Side-chain replacements in a nanobody against an HNH domain-containing protein

The target is an HNH domain-containing protein from bacteria of the candidate phyla. The site combines one face of a helix with neighbouring loops and short stretches of strand.

Target sequence: MVEKRCRYCHKLYPEEFFGVALTTPTKVYRRWKCRDCYQGTKRALIARHYAWLSDFKRKKGCSMCGVKDPRVLDFHHKNKGDKMFGIGGFRREVGFQKLVEEIKKCDVVCANCHRILHDEFRKNEEEVNGA

Starting nanobody: QVQLQESGGGLVQPGGSLRLSCAASGFDPGYIADSWVRQAPGEGREWVSSIRTRSGITYYADSVKGRFTIARDNVKNTLYLLMDSLKSDDTAVYYCARLDGRGYGSHSWGQGTQVTVSS

Backbone model:
């Protein structure tokens, strides 16, 4: 049985406790973190980004009505063509700088205002096109 | 493209009044709401007030409610912010923003006008 030392918690484990990073026809390469440290690090990063995003939404508030409850606030990209990733996808291990850059492409709007604005935009299109 | 230009700022004593204007030029068929936002020195931008284009329904931050009035003149394509009972805490650069429904919250910004309230 081959044992491998985790670089993060320094404990020895059977090599099966280290995830497969790459498989070639001749060799299997395993990660340096044991599965506990790998999952813990991933969860901590996701939780930190989520907390930061919630705080950002609370401070920003809805661009239309000013409500500050982050539970009803969403990021909406100004242009679909500029989107590199969905901000709501917390499972990605995105660096903080990339997260901040993507947020600059967005506005914060609450769910109620988003529905109302969409409806009013459609009505304006009907009036313009009806001419 | 819509271009926004704020004006009407200045120096005023506490308790005084000002009227800010935001003139819009250019065509914007997706335009659905207007807002005023302010930024005090060393602070982030703070939402102040909004008005919906179709309904005329208005919204105010708690800090300005009862003192500020948002209004829009559709003929002149101009947004106003009537500010009464001004306090030193109202000192900021005031920006107008126009919300575009095509991007569900997209907006254009003006260059801002300075309001200073001091004794």
């Amino acid at each position: 049985m081959v044992e491998k030392r985790c670089r993060y918690c320094h404990k020895l484990y059977p090599e099966e406790f280290f995830g497969v990073a790459l498989t070639t026809p001749t060799k299997v390469y395993r990660r340096w973190k044991c599965r506990d440290c790998y999952q813990g690090t991933k969860r901590a990063l996701i939780a930190r980004h989520y907390a930061w995003l919630s705080d950002f939404k609370r401070k920003k508030g809805c661009s239309m009505c000013g409500v500050k409850d982050p539970r009803v606030l969403d990021f909406h990209h100004k242009n679909k063509g500029d989107k590199m990733f969905g901000i709501g996808g917390f499972r990605r291990e995105v660096g903080f700088q990339k997260l901040v850059e993507e947020i600059k492409k967005c506005d914060v709007v609450c769910a109620n205002c988003h529905r109302i604005l969409h409806d009013e935009f459609r009505k304006n299109e009907e009036e313009v096109n009806g001419a | 493209q819509v271009q926004l230009q704020e004006s009407g700022g200045g120096l005023v004593q506490p308790g005084g009044s000002l009227r800010l204007s935001c003139a819009a030029s250019g065509f914007d068929p997706g335009y659905i709401a207007d807002s005023w936002v302010r930024q005090a020195p060393g602070e982030g931008r703070e939402w102040v007030s909004s008005i919906r284009t179709r309904s005329g329904i208005t919204y105010y931050a708690d800090s300005v409610k009862g003192r500020f009035t948002i209004a829009r003149d559709n003929v002149k394509n101009t947004l106003y912010l009537l500010m009464d009972s001004l306090k030193s805490d109202d000192t900021a650069v005031y920006y107008c923003a126009r919300l575009d429904g095509r991007g569900y919250g997209s907006h254009s910004w003006g260059q801002g006008t300075q309001v200073t309230v001091s004794s």

Numbering runs sequentially along each chain, without an antibody scheme. All structures and binding changes are computed predictions of each variant's interface, not measurements.

Initially, binder residues A33, W47, S50, R52, Y59 and L99 surround M64 in the target's S63 to G66 loop, while all three CDRs reach the target helix around L117, E120 and F121. Each variant is built on and compared with the incumbent, the best design so far, which changes only when a variant beats it.

1. Grafting R to L at position 52 onto the starting design is predicted to loosen its grip. This CDR2 arginine lies against target M64 and I116 and forms a salt bridge with E120. The variant has no reliable pose, but leucine may leave that carboxylate short of a polar partner.

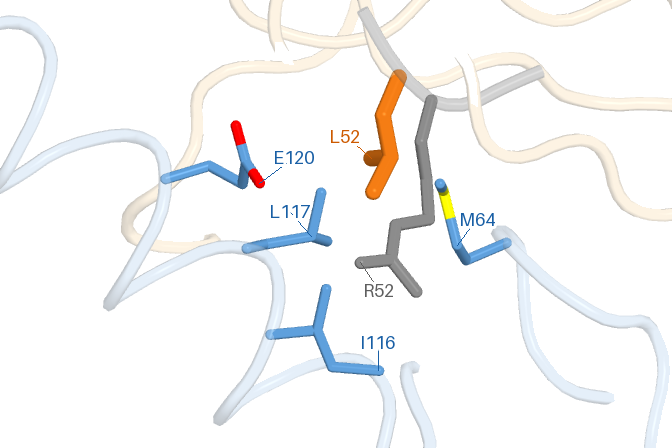
R to L at position 52, with the old side chain gray, the new one orange and target M64, I116, L117 and E120 blue. Dashes in these pictures mark polar contacts in a single prediction; the discussion ignores those that don't recur across predictions.

2. The model suggests that Y to F at position 104 leaves affinity about where it was. In CDR3, phenylalanine gives up the hydrogen bond to target H118, keeps the packing against H114 and H118, and adds L117. The hydroxyl looks dispensable, though a tie leaves tyrosine in place.

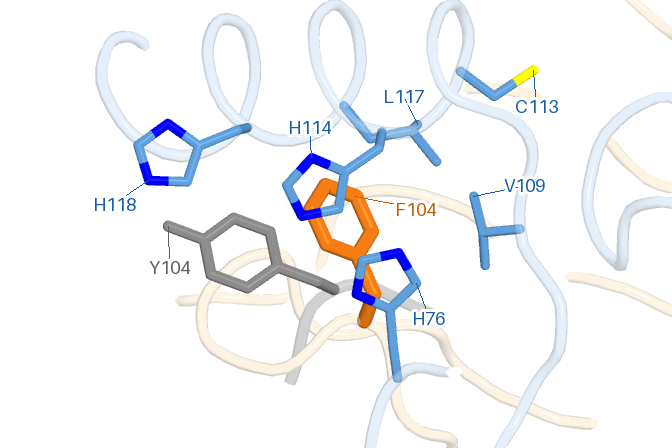
Y to F at position 104, near target H114, L117 and H118.

3. With I to Y at position 32, computed binding is weaker than the incumbent's. The CDR1 isoleucine rests on target L117 and F121. Tyrosine may be too bulky for that spot, although the variant cannot be placed with confidence.

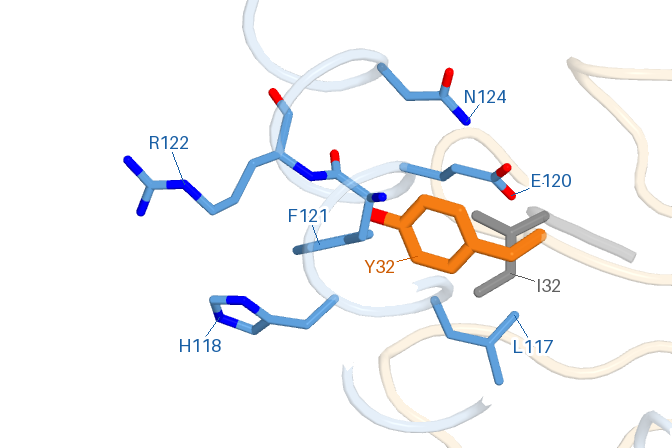
I to Y at position 32, laid onto the earlier design's pose beside target L117 and F121.

4. Given R to Y at position 54, the binder's hold is expected to loosen. This CDR2 arginine touches target E120 and K123, hydrogen-bonds to N124 and pairs with E127. No dependable pose emerges, but a rigid ring plausibly suits this polar stretch of helix poorly.

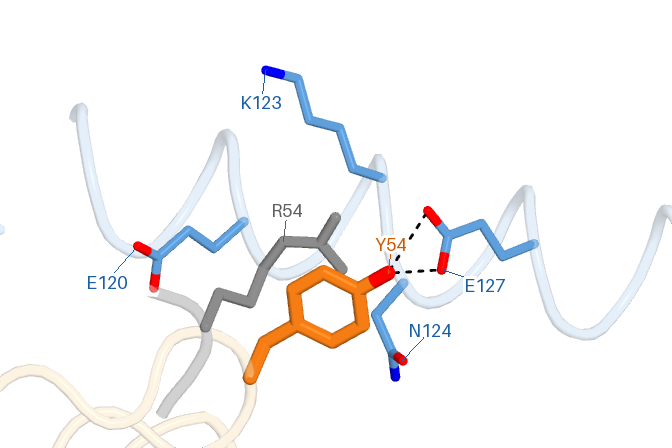
R to Y at position 54, with target E120, K123, N124 and E127.

5. Putting G to T at position 105 into the incumbent leaves its predicted grip essentially unchanged. The CDR3 glycine grazes target D107 and V109, and threonine only brushes K78 and D107. Binder W47 gains a hydrogen bond to the backbone of target S63, with no evident benefit.

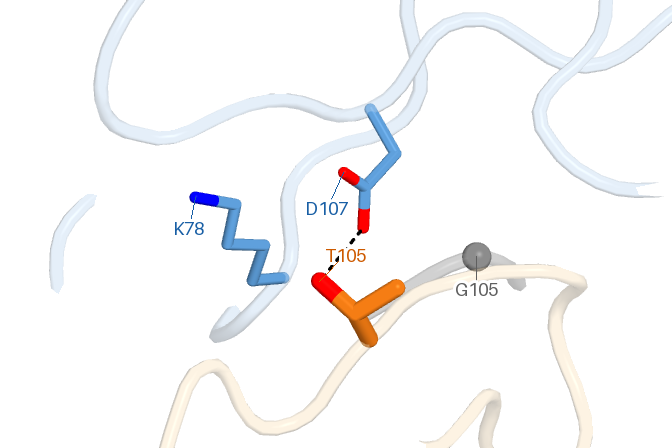
G to T at position 105 near target K78 and D107, with the old binder laid onto the new pose.

6. The model suggests that S to Y at position 35 lowers affinity. This CDR1 serine only just reaches target S63. There may be no room for a ring, but without a trustworthy pose the contacts cannot settle it.

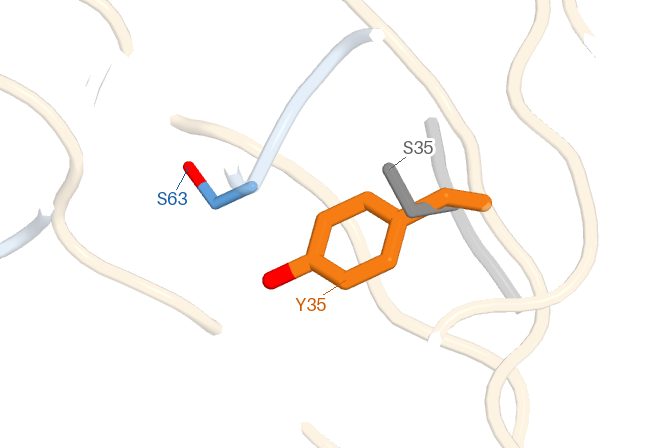
S to Y at position 35, beside target S63.

7. This variant pairs R to H at position 52 with L to F at position 99, and its modelled binding is stronger than the incumbent's. Histidine keeps arginine's packing, adds target L117 and trades the E120 salt bridge for a hydrogen bond. Binder S55 also bonds to E120, while binder R54 loses its bond to target N124. In CDR3, phenylalanine covers target S63 and M64 as leucine did. Neither replacement can be credited alone, and both are carried forward.

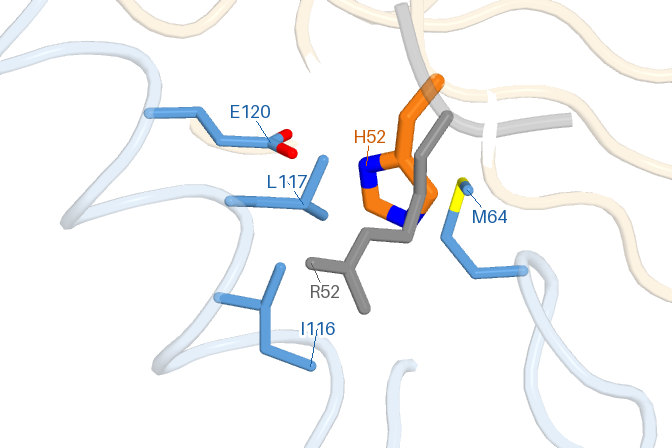
R to H at position 52, among target M64, I116, L117 and E120.

8. With R to S at position 54 present, the hold is predicted to weaken. Serine is probably too short to replace arginine's contacts with target E120 and K123, and it has no charge to offer E127. The variant's pose is uncertain.

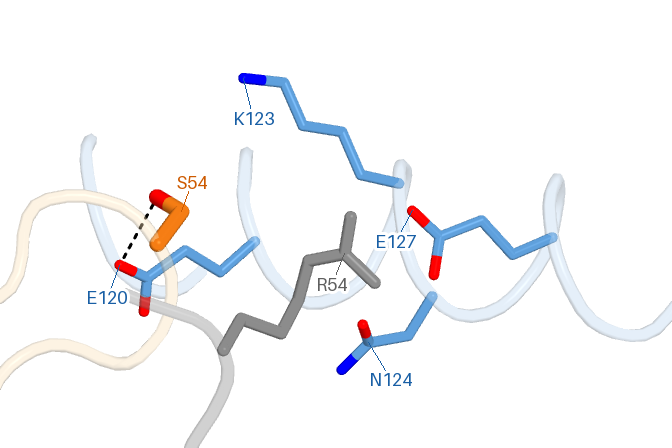
R to S at position 54, with target E120, K123, N124 and E127.

9. Adding A to W at position 33 and G to M at position 101 loosens the predicted grip greatly. The CDR1 alanine sits directly against target M64, and the CDR3 glycine skims target F121. Crowding by tryptophan and loss of glycine's flexibility are both plausible, but there is no reliable pose and the two effects cannot be separated.

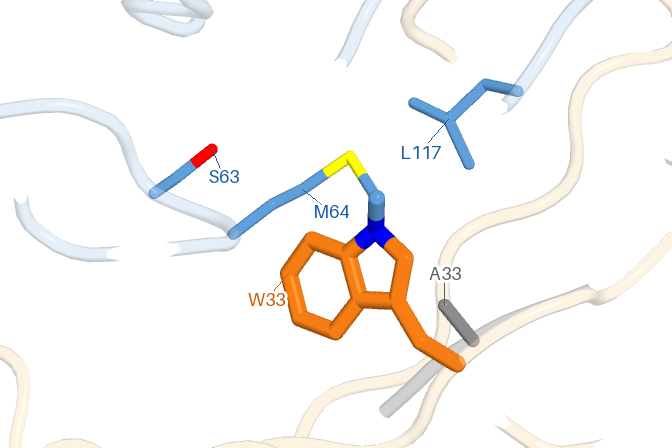
A to W at position 33, near target S63, M64 and L117.

10. According to the model, I to N at position 32 leaves affinity roughly as before. Packing against target L117 and F121 gives way to a hydrogen bond with the L117 backbone, and binder R54 and Y104 gain bonds to target N124 and K80, respectively. These gains may offset the lost hydrophobic contact. Isoleucine stays.

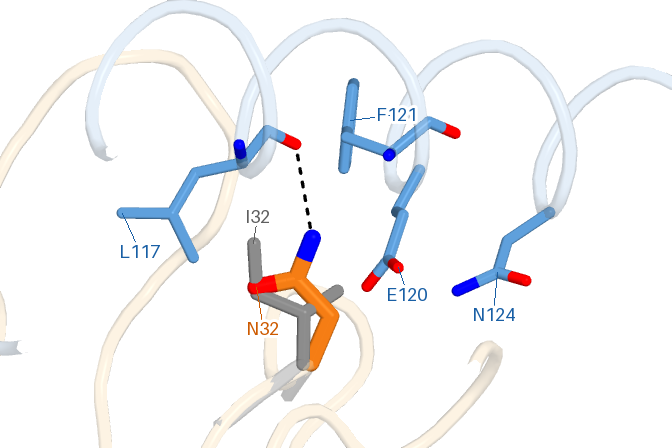
I to N at position 32, with target L117, E120, F121 and N124.

11. For the variant with Y to R at position 104, computed binding is far weaker than the incumbent's. Tyrosine leans on target H118 in the incumbent, while the arginine variant finds no convincing pose. A positive charge may be unwelcome among the target's histidines and near its K78 and K80.

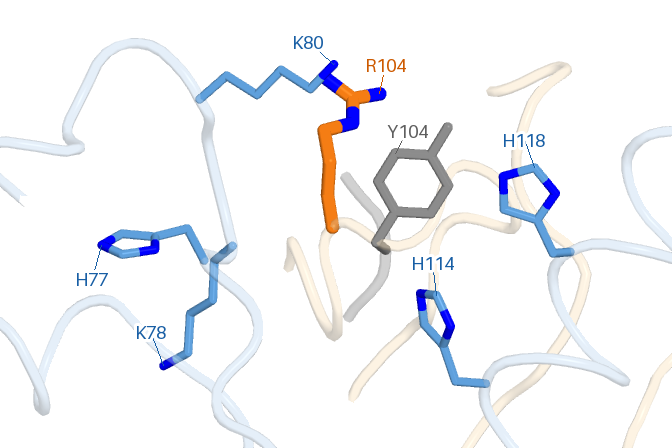
Y to R at position 104, near target K78, K80, H114 and H118.

12. Provided S to Y at position 106 is present, the hold is expected to tighten greatly. The CDR3 serine bonds to target D107 through both backbone and side chain. Tyrosine keeps the backbone bond and also reaches target S63, packing against it and bonding to its backbone, so the gain may come from bridging two parts of the site. Elsewhere, binder R54 regains its bond to target N124, binder Y59 picks up target C113, and binder F99 lets go of S63. This becomes the incumbent.

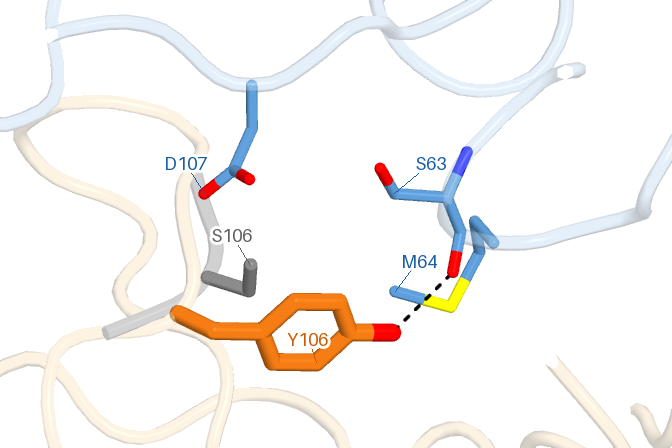
S to Y at position 106, with target S63, M64 and D107.

13. Grafting I to V at position 32 and F to S at position 99 onto the incumbent weakens its modelled grip. Valine still meets target L117 and F121 and adds E120. Phenylalanine now covers target M64, V109 and L117, whereas serine scarcely reaches M64. Binder S55 and Y59 lose contacts too. The missing ring is the likelier cause, though it is not tested alone.

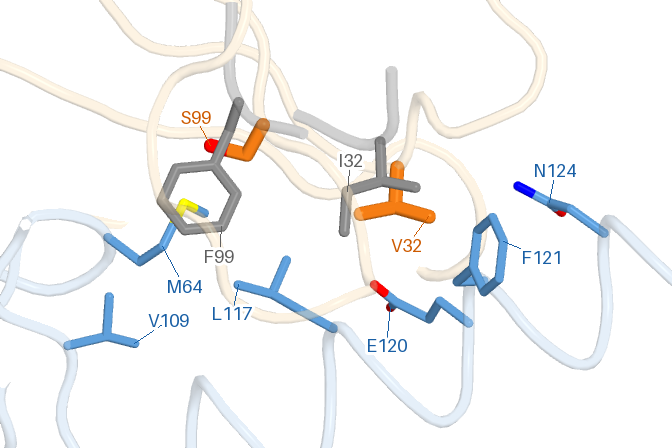
I to V at position 32 and F to S at position 99, among target M64, V109, L117 and F121.

14. The model suggests that R to N at position 54 keeps affinity about level, so arginine stays. Asparagine makes only glancing contact with target E120 and N124, implying that the E127 salt bridge is not essential in this incumbent. The contacts do not explain why it is tolerated when tyrosine and serine, tried in earlier backgrounds, are not.

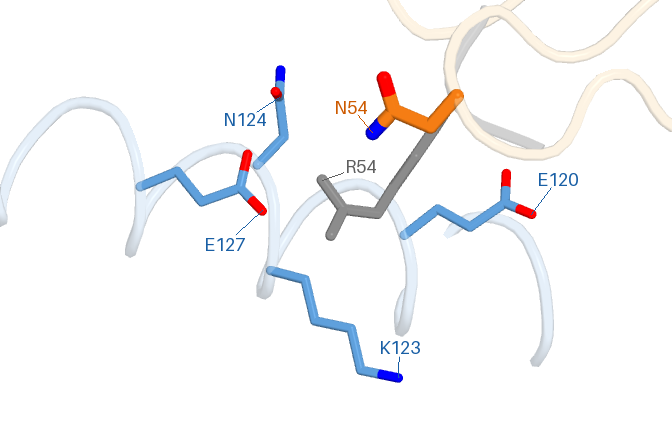
R to N at position 54, with target E120, K123, N124 and E127.

15. With G to Y at position 105, predicted binding falls far below the incumbent's. Tyrosine presses against target D107, which glycine merely grazes, but binder R54 loses its bond to target N124 and binder Y59 loses target C113. Since threonine is tolerated earlier, bulk that shifts the binder seems likelier than a strict need for glycine.

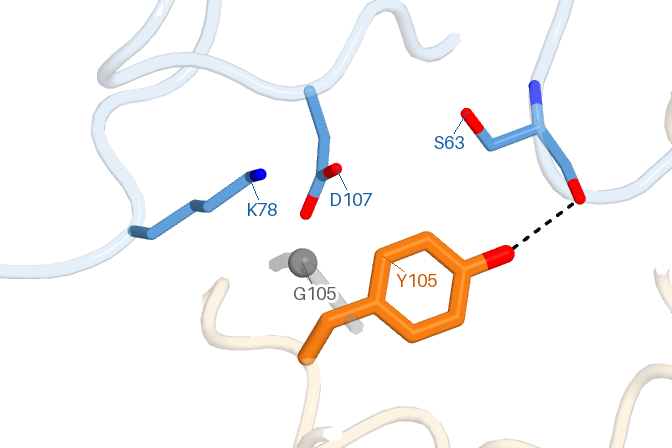
G to Y at position 105, near target S63, K78 and D107.

16. Given Y to L at position 59, the hold is expected to loosen sharply. This CDR2 tyrosine spans target M64, C65 and C113, touching both loop and helix. Leucine probably cannot cover the same surface, though the variant's placement is unresolved.

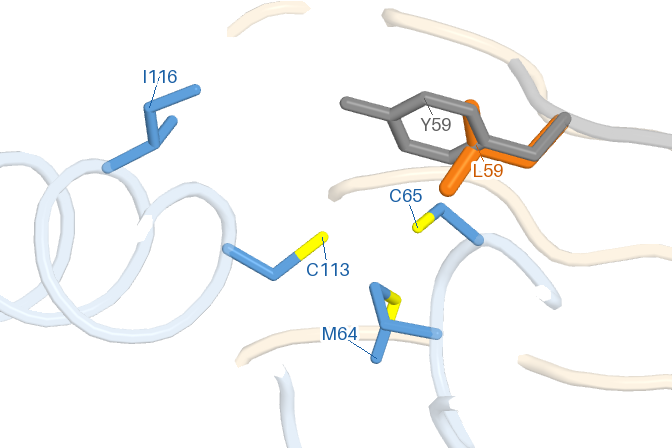
Y to L at position 59, laid onto the earlier design's pose beside target M64, C65 and C113.

17. Introducing Y to M at position 104 improves the predicted grip. Methionine retains tyrosine's current packing against target H76, H114, L117 and H118 without the H118 hydrogen bond, and binder I32 gains contact with target E120. Alongside the phenylalanine and arginine results, this suggests that uncharged packing matters here and that a flexible chain may fit better. The replacement is kept.

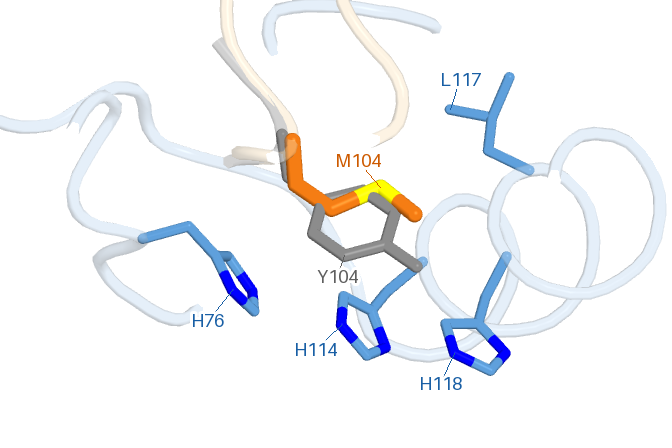
Y to M at position 104, among target H76, H114, L117 and H118.

18. The model suggests that H to L at position 52 together with Y to S at position 106 leaves affinity far lower. Leucine touches target M64, I116 and E120 but cannot hydrogen-bond to the carboxylate. Serine loses target S63 and the backbone bond to D107. Both losses agree with variants 1 and 12, although their shares here are unknown.

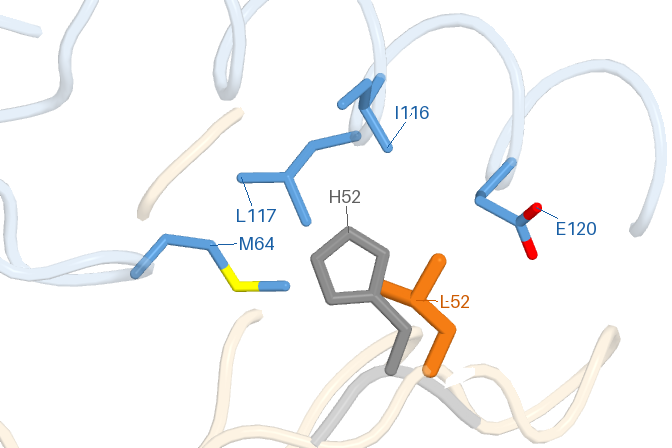
H to L at position 52, with target M64, I116, L117 and E120.

The best design is variant 17, carrying R to H at position 52, L to F at position 99, Y to M at position 104 and S to Y at position 106. Its predicted binding is far better than the starting design's, with moderate confidence in the modelled interface.

Final nanobody: QVQLQESGGGLVQPGGSLRLSCAASGFDPGYIADSWVRQAPGEGREWVSSIHTRSGITYYADSVKGRFTIARDNVKNTLYLLMDSLKSDDTAVYYCARFDGRGMGYHSWGQGTQVTVSS

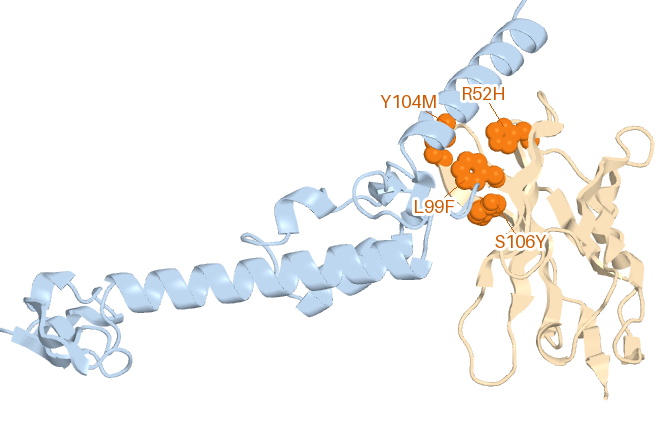
The final complex, with the target pale blue, the binder pale orange and side chains that differ from the start as orange spheres.

The predictions favor a binder that encloses target M64, here with A33, W47, S50, H52, Y59 and F99, keeping aromatic rings at 59 and probably 99. They also favor tyrosine at binder position 106 to link target S63 and D107, and an uncharged, hydrophobic side chain at 104 against the target's histidines, with methionine the best of those tried.

Along the target helix, they favor a hydrogen-bonding partner for E120 at binder position 52, a modestly sized residue such as isoleucine or asparagine at 32, and arginine or asparagine at 54. They argue against leucine at binder positions 52 and 59, arginine at 104, serine or tyrosine at 54, and large rings at 32, 35, 105 and possibly 33.